The target, an ABM domain-containing protein from Halobacteria: MADVVLLKQRVEPGKTDQLREWMAELRSRRDEAVETLQHEGLYTEASFVESRADGTFLLTFLEAEDIDRAFEAYESSTHELDREHREVLDEVLADVQPERNIEVLAEVQPERNIELLYQVTNPERP

The starting design, a 63-residue minibinder: MTEEDYEKAKKYAEILKEKIKKEKDEENKKILKQLYIAFYFFYEFGVEFSKDQLKRAEEIVKR

Co-folded model of the target and the binder:
Amino acid sequence: MADVVLLKQRVEPGKTDQLREWMAELRSRRDEAVETLQHEGLYTEASFVESRADGTFLLTFLEAEDIDRAFEAYESSTHELDREHREVLDEVLADVQPERNIEVLAEVQPERNIELLYQVTNPERP
Amino acid sequence: MTEEDYEKAKKYAEILKEKIKKEKDEENKKILKQLYIAFYFFYEFGVEFSKDQLKRAEEIVKR
Repeated sequence: MADVVLLKQRVEPGKTDQLREWMAELRSRRDEAVETLQHEGLYTEASFVESRADGTFLLTFLEAEDIDRAFEAYESSTHELDREHREVLDEVLADVQPERNIEVLAEVQPERNIELLYQVTNPERP
Repeated sequence: MTEEDYEKAKKYAEILKEKIKKEKDEENKKILKQLYIAFYFFYEFGVEFSKDQLKRAEEIVKR
């Protein structure tokens, strides 16, 4: 049974363009992204930017067999893409660090300004 | 995923939304919210998910 979580993290003011540039880099490096997805045990990863009156947020949709294991694998990963990903997020996100068990449970809000920036799927997912 | 899958996901998301409002058990509510998130992002943004999620939603909707 796959877990699904939505993570929500505030983007540091003035850093949204850097986030978009990184997501474009991820799209251009799809083979590496698939390798890290498989190593982490993820089935689907998608990233969005949400624009609100009180700030800009990165939303991350994750589907995995075991979400806690996926977080641990990502945090300890030595893959170049994962190291770069962590470095970029450390710079562009206002939060000190993502909490492992933070689940941003979506409330139904159809007026959100949400833009898909990036998506990768495990070709071997069930 | 097909056009039929998109229509199912939108329908199921609406049913899940109502079930979330009524659910009092936090663990069950978490599961319902996870399914809602998967279906909402699928029909709004085309984010694909494993077929097990559709099967889970069908079972819940029947209840």

The site comprised a hydrophobic strand surface, including target Val4, Leu6, Phe48 and Phe61, bordered by target Glu63 and both chain ends. The binder covered it with helix 2, the following loop and helix 3. All structures and outcomes described here were computed rather than measured.

## Mutant 1

Y36F+F45L+F49Y altered binder Phe45, which rested on target Phe48 and Ile114, and two residues with little or no contact. The change seemed to hurt predicted binding. No reliable pose emerged, although leucine may have been too small to replace the ring.

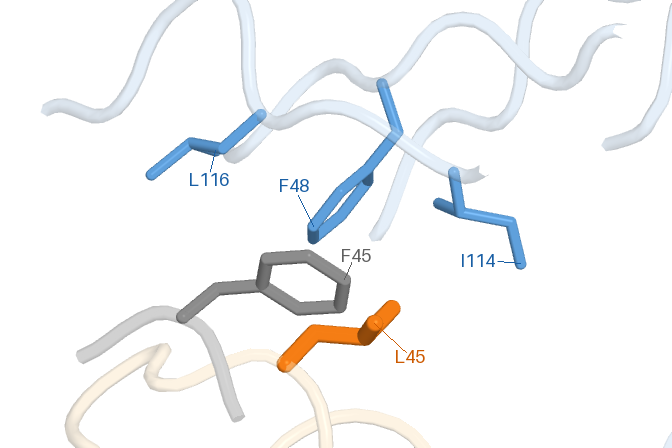
F45L beside target Phe48, Ile114 and Leu116, with the old side chain gray, the new orange and the target blue. In every panel, a dashed line is a polar contact in that particular model; the discussion ignores those that don't recur across predictions.

## Mutant 2

Q34F+Y40N+F41V+Q53Y replaced the binder's non-contacting Tyr40, its Phe41, which covered target Leu6, Phe48 and Phe61, and two glutamines hydrogen-bonded to target Val4, Ala2 and Glu63. Binding dropped, according to the model. The complex was uncertain, leaving lost hydrogen bonds and reduced burial as possible causes.

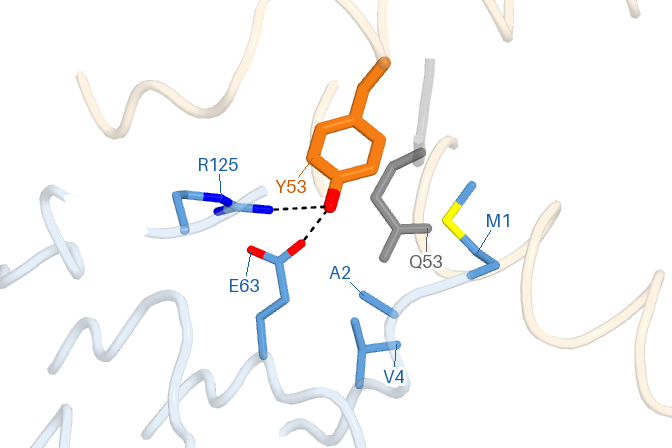
Q53Y near target Met1, Ala2 and Glu63.

## Mutant 3

F41E+E48T changed the same binder phenylalanine and Glu48, the salt-bridge partner of target Arg125. In predicted binding, this mutant fell far below the parent. It could not be placed confidently; burying a carboxylate among hydrophobic residues was probably costly.

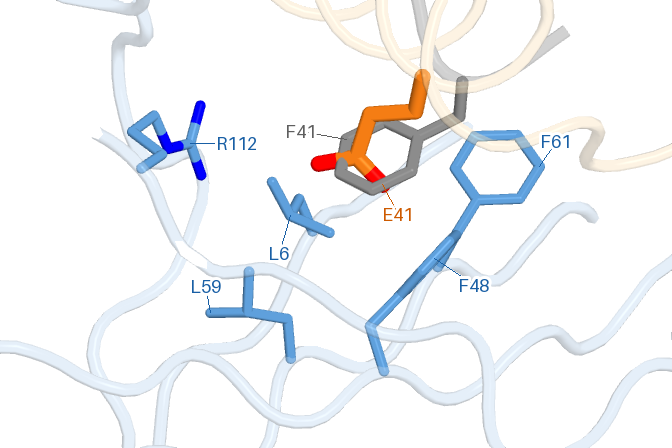
F41E facing target Leu6, Phe48 and Phe61.

## Mutant 4

Q53L+R56K altered binder Gln53, hydrogen-bonded to target Ala2 and Glu63, and binder Arg56, which lay against target Met1. Predicted engagement improved greatly, and this mutant became the parent. Binder Leu53 packed against target Met1 and Ala2, while binder Ile31 and Leu35 joined Lys56 around the methionine. A hydrophobic cluster at the target's N-terminus plausibly outweighed the lost hydrogen bonds, although neither mutation was tested alone.

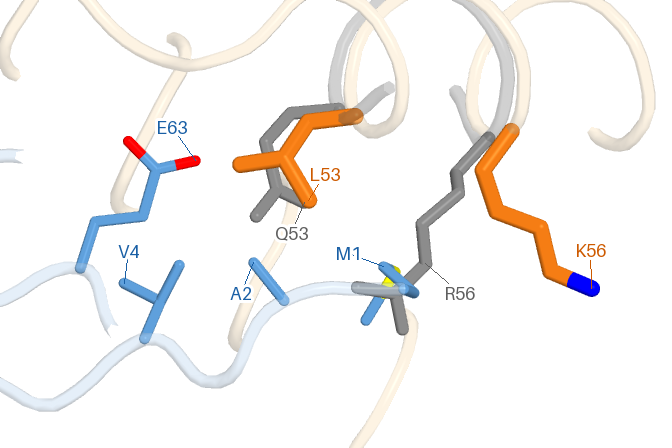
Q53L+R56K beside target Met1, Ala2 and Glu63.

## Mutant 5

F49I+L53I+V61I changed that Leu53, along with binder Phe49, which grazed target Glu63, and the binder's non-contacting Val61. With these mutations, predicted binding weakened. Binder Ile53 met target Glu63 instead of Met1 and Ala2, suggesting that β-branching fitted the cluster poorly.

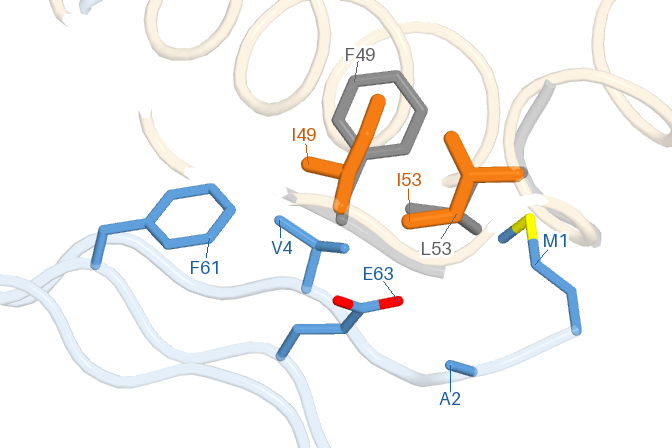
L53I+F49I near target Met1, Phe61 and Glu63.

## Mutant 6

I31Y+K33I+E48Q replaced residues touching target Met1, Ile102 and Arg125, respectively. The change appeared harmful in the prediction. Binder Gln48 kept its backbone hydrogen bonds but lacked the salt bridge, and packing around target Met1 loosened. Either loss could have contributed.

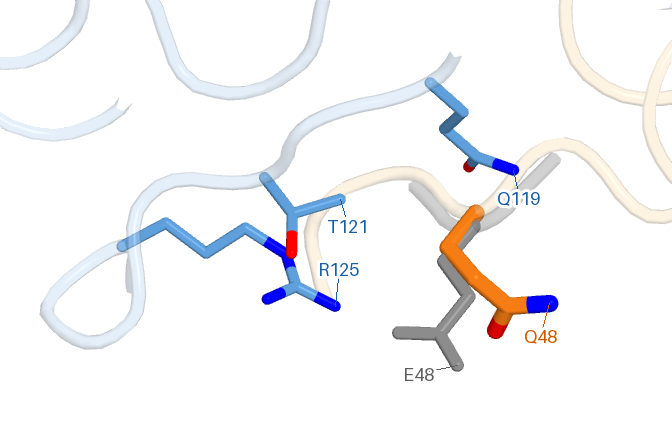
E48Q beside target Gln119, Thr121 and Arg125.

## Mutant 7

Q34I+A38V+F45H altered binder Gln34, hydrogen-bonded to the target's Val4 backbone, and two residues lying on target Phe61, Phe48 and Ile114. Modelled binding dropped sharply. Binder Ile34 could not form that bond, His45 lacked the contact with target Ile114, and binder Ile31 and Leu35 left target Met1. Binder Val38 still met target Phe61, but its bulk may have shifted the helix.

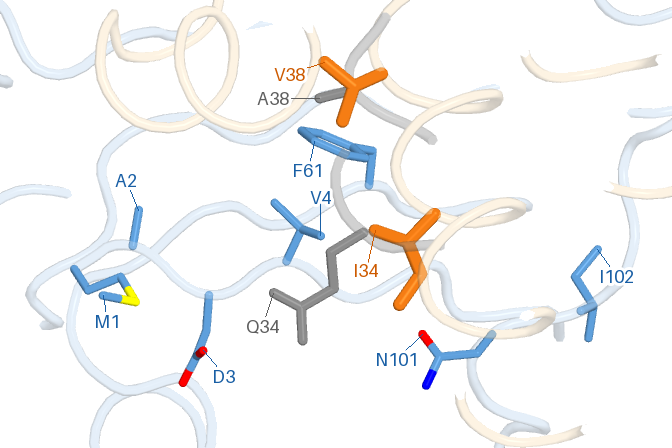
Q34I+A38V near target Met1, Val4 and Phe61.

## Mutant 8

Q34I+D52E paired the same glutamine replacement with a change at binder Asp52, which brushed target Ala2. The mutant was predicted to underperform the parent. Binder Glu52 hydrogen-bonded to the backbone of target Met1 and Ala2 but approached target Glu65. Charge repulsion and the missing glutamine bond may have outweighed those gains.

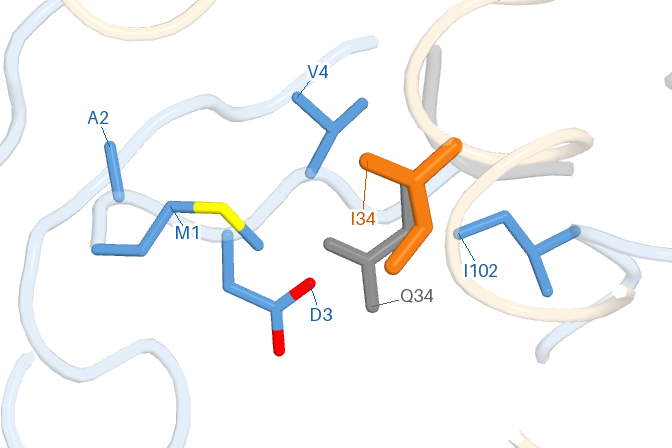
Q34I beside target Met1, Val4 and Ile102.

## Mutant 9

K24E+Q34I+S50N+L53F changed the binder's non-contacting Lys24, its Gln34 and Leu53 at the target's N-terminus, and its Ser50, hydrogen-bonded to target Glu63. Predicted engagement was reduced. Binder Phe53 reached target Val4, but Asn50 held target Glu63 only through a backbone bond. Added packing apparently did not compensate for lost polar contacts.

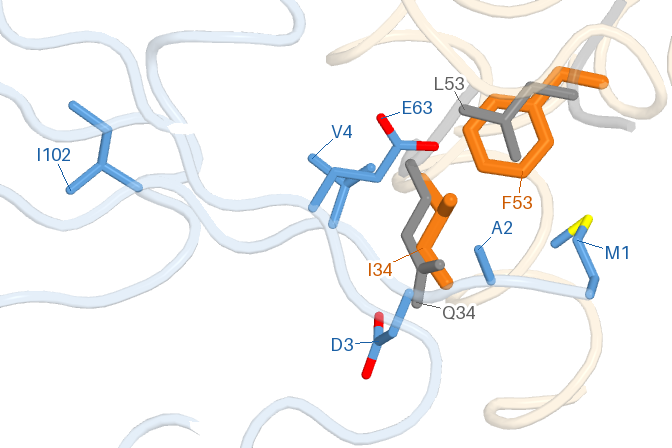
Q34I+L53F near target Met1, Ala2 and Val4.

## Mutant 10

Q34I+F49I+D52E again replaced binder Gln34, with two residues lightly touching target Glu63 and Ala2. Introducing them into the parent weakened computed binding. Binder Ile49 reached target Phe61 and binder Glu52 reached target Met1, but helix 2 lost contacts with target Met1 and Val4, perhaps because the glutamine no longer positioned it.

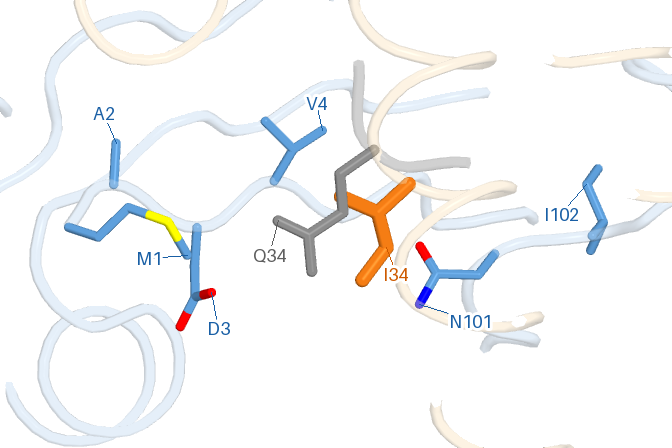
Q34I among target Met1, Val4 and Asn101.

## Mutant 11

Q34I+S50N+K56R altered the hydrogen-bond partners of target Val4 and Glu63 and a lysine on target Met1. The combination seemed to impair predicted binding. Binder Arg56 kept its contact and Asn50 bonded to target Pro126, but both original side-chain hydrogen bonds disappeared, a likely cost.

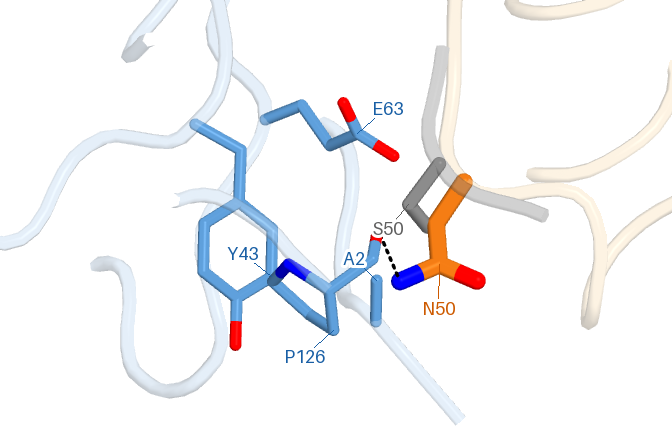
S50N beside target Glu63 and Pro126.

## Mutant 12

Q34I+F42Y+F45Y+R63K changed binder Gln34 and Phe45, seated on target Val4 and Phe48, respectively, and two residues without steady contacts. Binding fell in the model. Binder Tyr45 preserved the ring's packing, so the missing bond at position 34 was the more evident explanation.

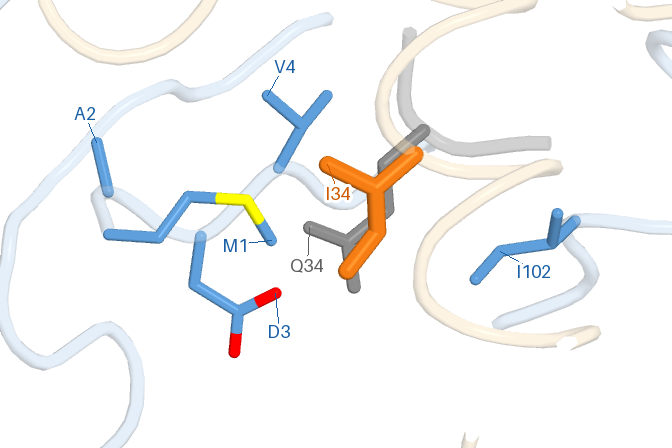
Q34I near target Asp3, Val4 and Ile102.

## Mutant 13

I31V+Y40F+F41E altered residues on target Met1 and Val108, together with binder Phe41 on the hydrophobic strands. The mutant's predicted binding trailed the parent's by a wide margin. As in mutant 3, no dependable pose was found, again suggesting that this surface disfavored a buried charge.

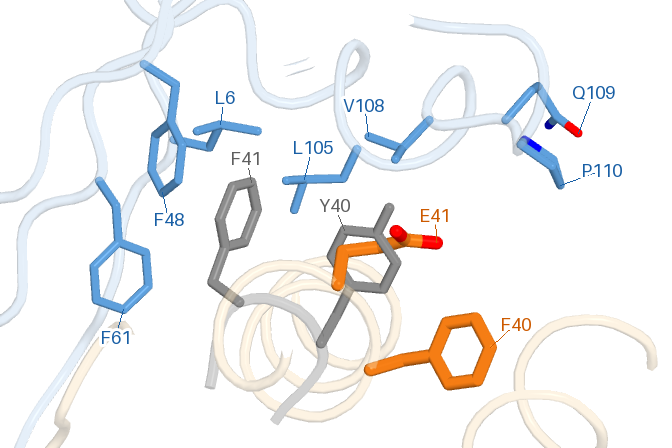
F41E+Y40F near target Leu6, Phe48, Phe61 and Val108.

## Mutant 14

A13L+E48D+K51A changed the binder's non-contacting Ala13, its Glu48, bonded to target Thr44, Gln119 and Arg125, and its Lys51, which skimmed target Pro126. Predicted engagement improved, and all three mutations were carried forward. Binder Asp48 kept the salt bridge, backbone bonds linked binder residues 48, 49 and 51 to target Arg125 or Pro126, and binder Val47 reached target Leu116. The shorter acid may have drawn the loop toward the target's C-terminus, although its effect was not isolated.

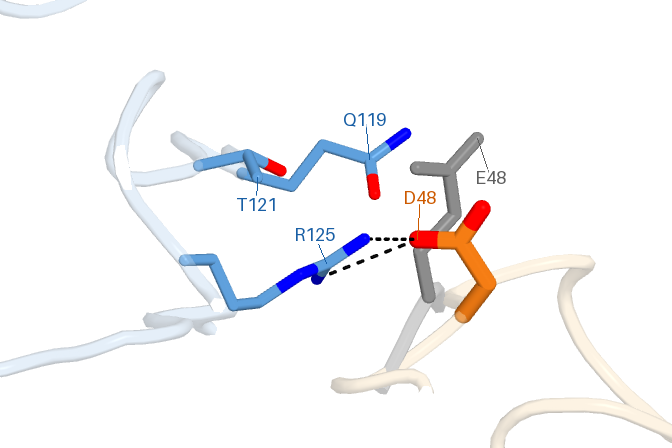
E48D beside target Gln119, Thr121 and Arg125.

## Mutant 15

Q34I+A38L+F49I+D52E replaced residues contacting target Val4, Phe61, Arg125 and Pro126, respectively. When these entered the new parent, predicted binding weakened greatly. Binder Leu38 touched target Val4 and Phe61, while binder Ile34 and Ile37 drew back from that valine. As with Val38, extra bulk may have displaced the helix.

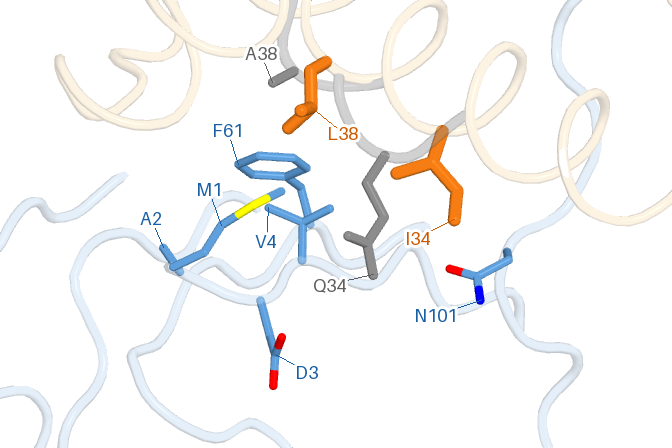
Q34I+A38L near target Val4 and Phe61.

## Mutant 16

Q34T+L35E+F49N+A51I altered the hydrogen-bond partners of target Val4, Arg125 and Pro126, plus binder Leu35 at the edge of target Met1. The change appeared very damaging to predicted binding. Without a trustworthy pose, contacts could not explain the result.

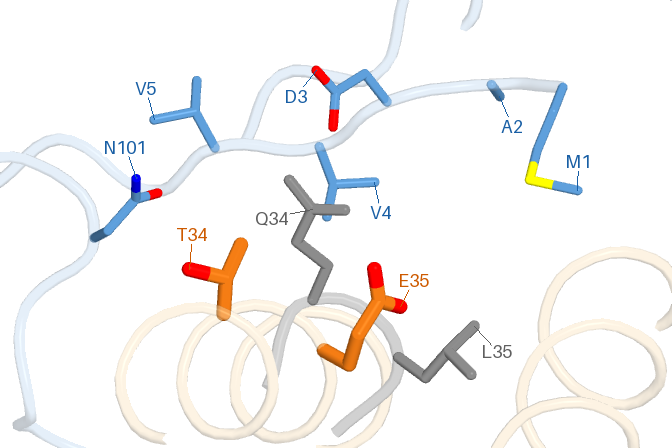
Q34T+L35E beside target Met1, Asp3 and Val4.

## Mutant 17

A51K+L54I restored lysine at a position backbone-bonded to target Pro126 and changed the binder's non-contacting Leu54. Modelled binding held steady, and the parent was retained. Binder Lys51 packed against the proline as Asp52 left it, possibly an even exchange. New contacts with target Met1 and Glu63 brought no clear benefit.

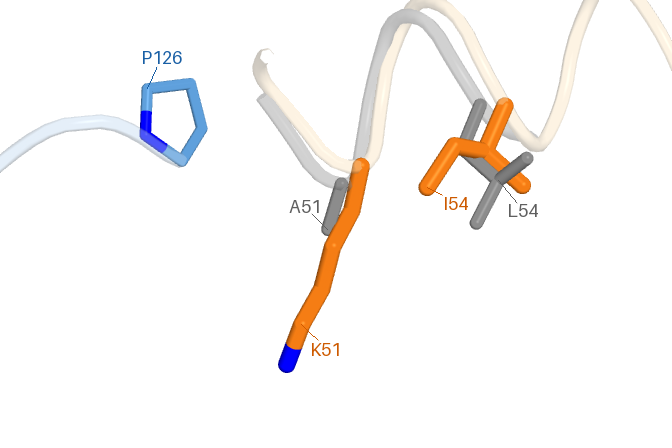
A51K+L54I with target Pro126.

## Mutant 18

Y6R+A51K+L54I+K62N repeated that pair and added mutations at binder Tyr6 and Lys62, neither in steady contact with the target. Together they improved predicted binding and were kept. The interface resembled that of mutant 17, which pointed to Y6R, K62N or both. Neither new residue made steady contact, so any effect on helix stability or overall charge remained conjecture.

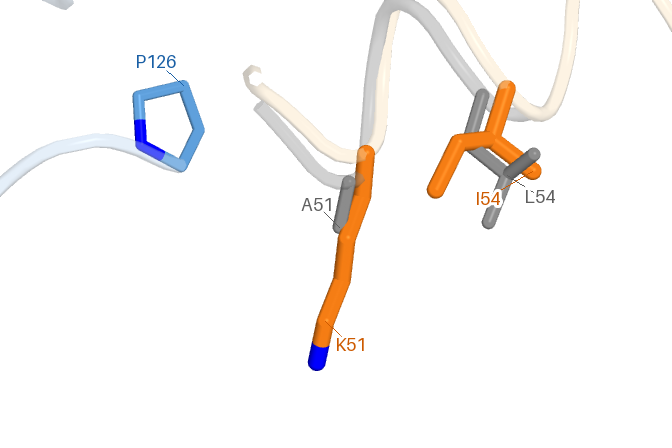
A51K+L54I in mutant 18, with target Pro126.

## The final design

Mutant 18 was the best design, with predicted binding far above that of the start: MTEEDREKAKKYLEILKEKIKKEKDEENKKILKQLYIAFYFFYEFGVDFSKDLIKKAEEIVNR

It carried Y6R+A13L+E48D+Q53L+L54I+R56K+K62N, and its interface was modelled with confidence.

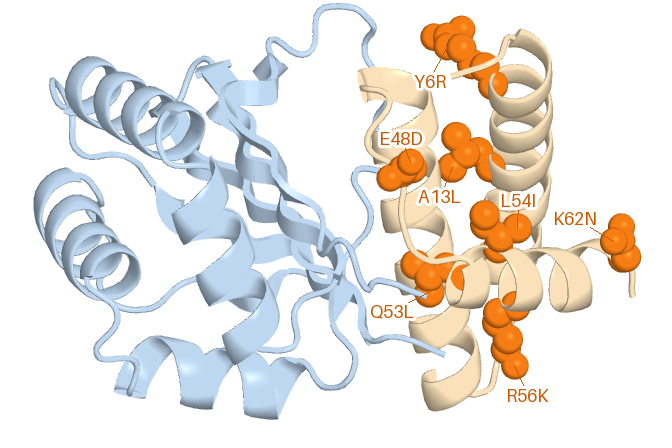
The final complex, with the target pale blue, the binder pale orange and side chains differing from the start as orange spheres.

The predictions favored a hydrophobic face on binder helix 2 and its adjoining loop. Ile37, a small Ala38, aromatic Phe41 and Phe45, and Val47 covered the target's strands. At the target's N-terminus, they favored binder Gln34 bonded to the backbone of target Val4, with binder Ile31, Leu35, Leu53 and Lys56 surrounding target Met1. In the loop, they favored a short acid at binder position 48 for target Arg125 and serine at 50 for target Glu63.

Because mutations came in groups, individual preferences remained inferences. The predictions nevertheless argued against a buried acid at binder position 41, bulk at 38, a neutral residue at 48, and trading the hydrogen bond of Gln34 for hydrophobic contact.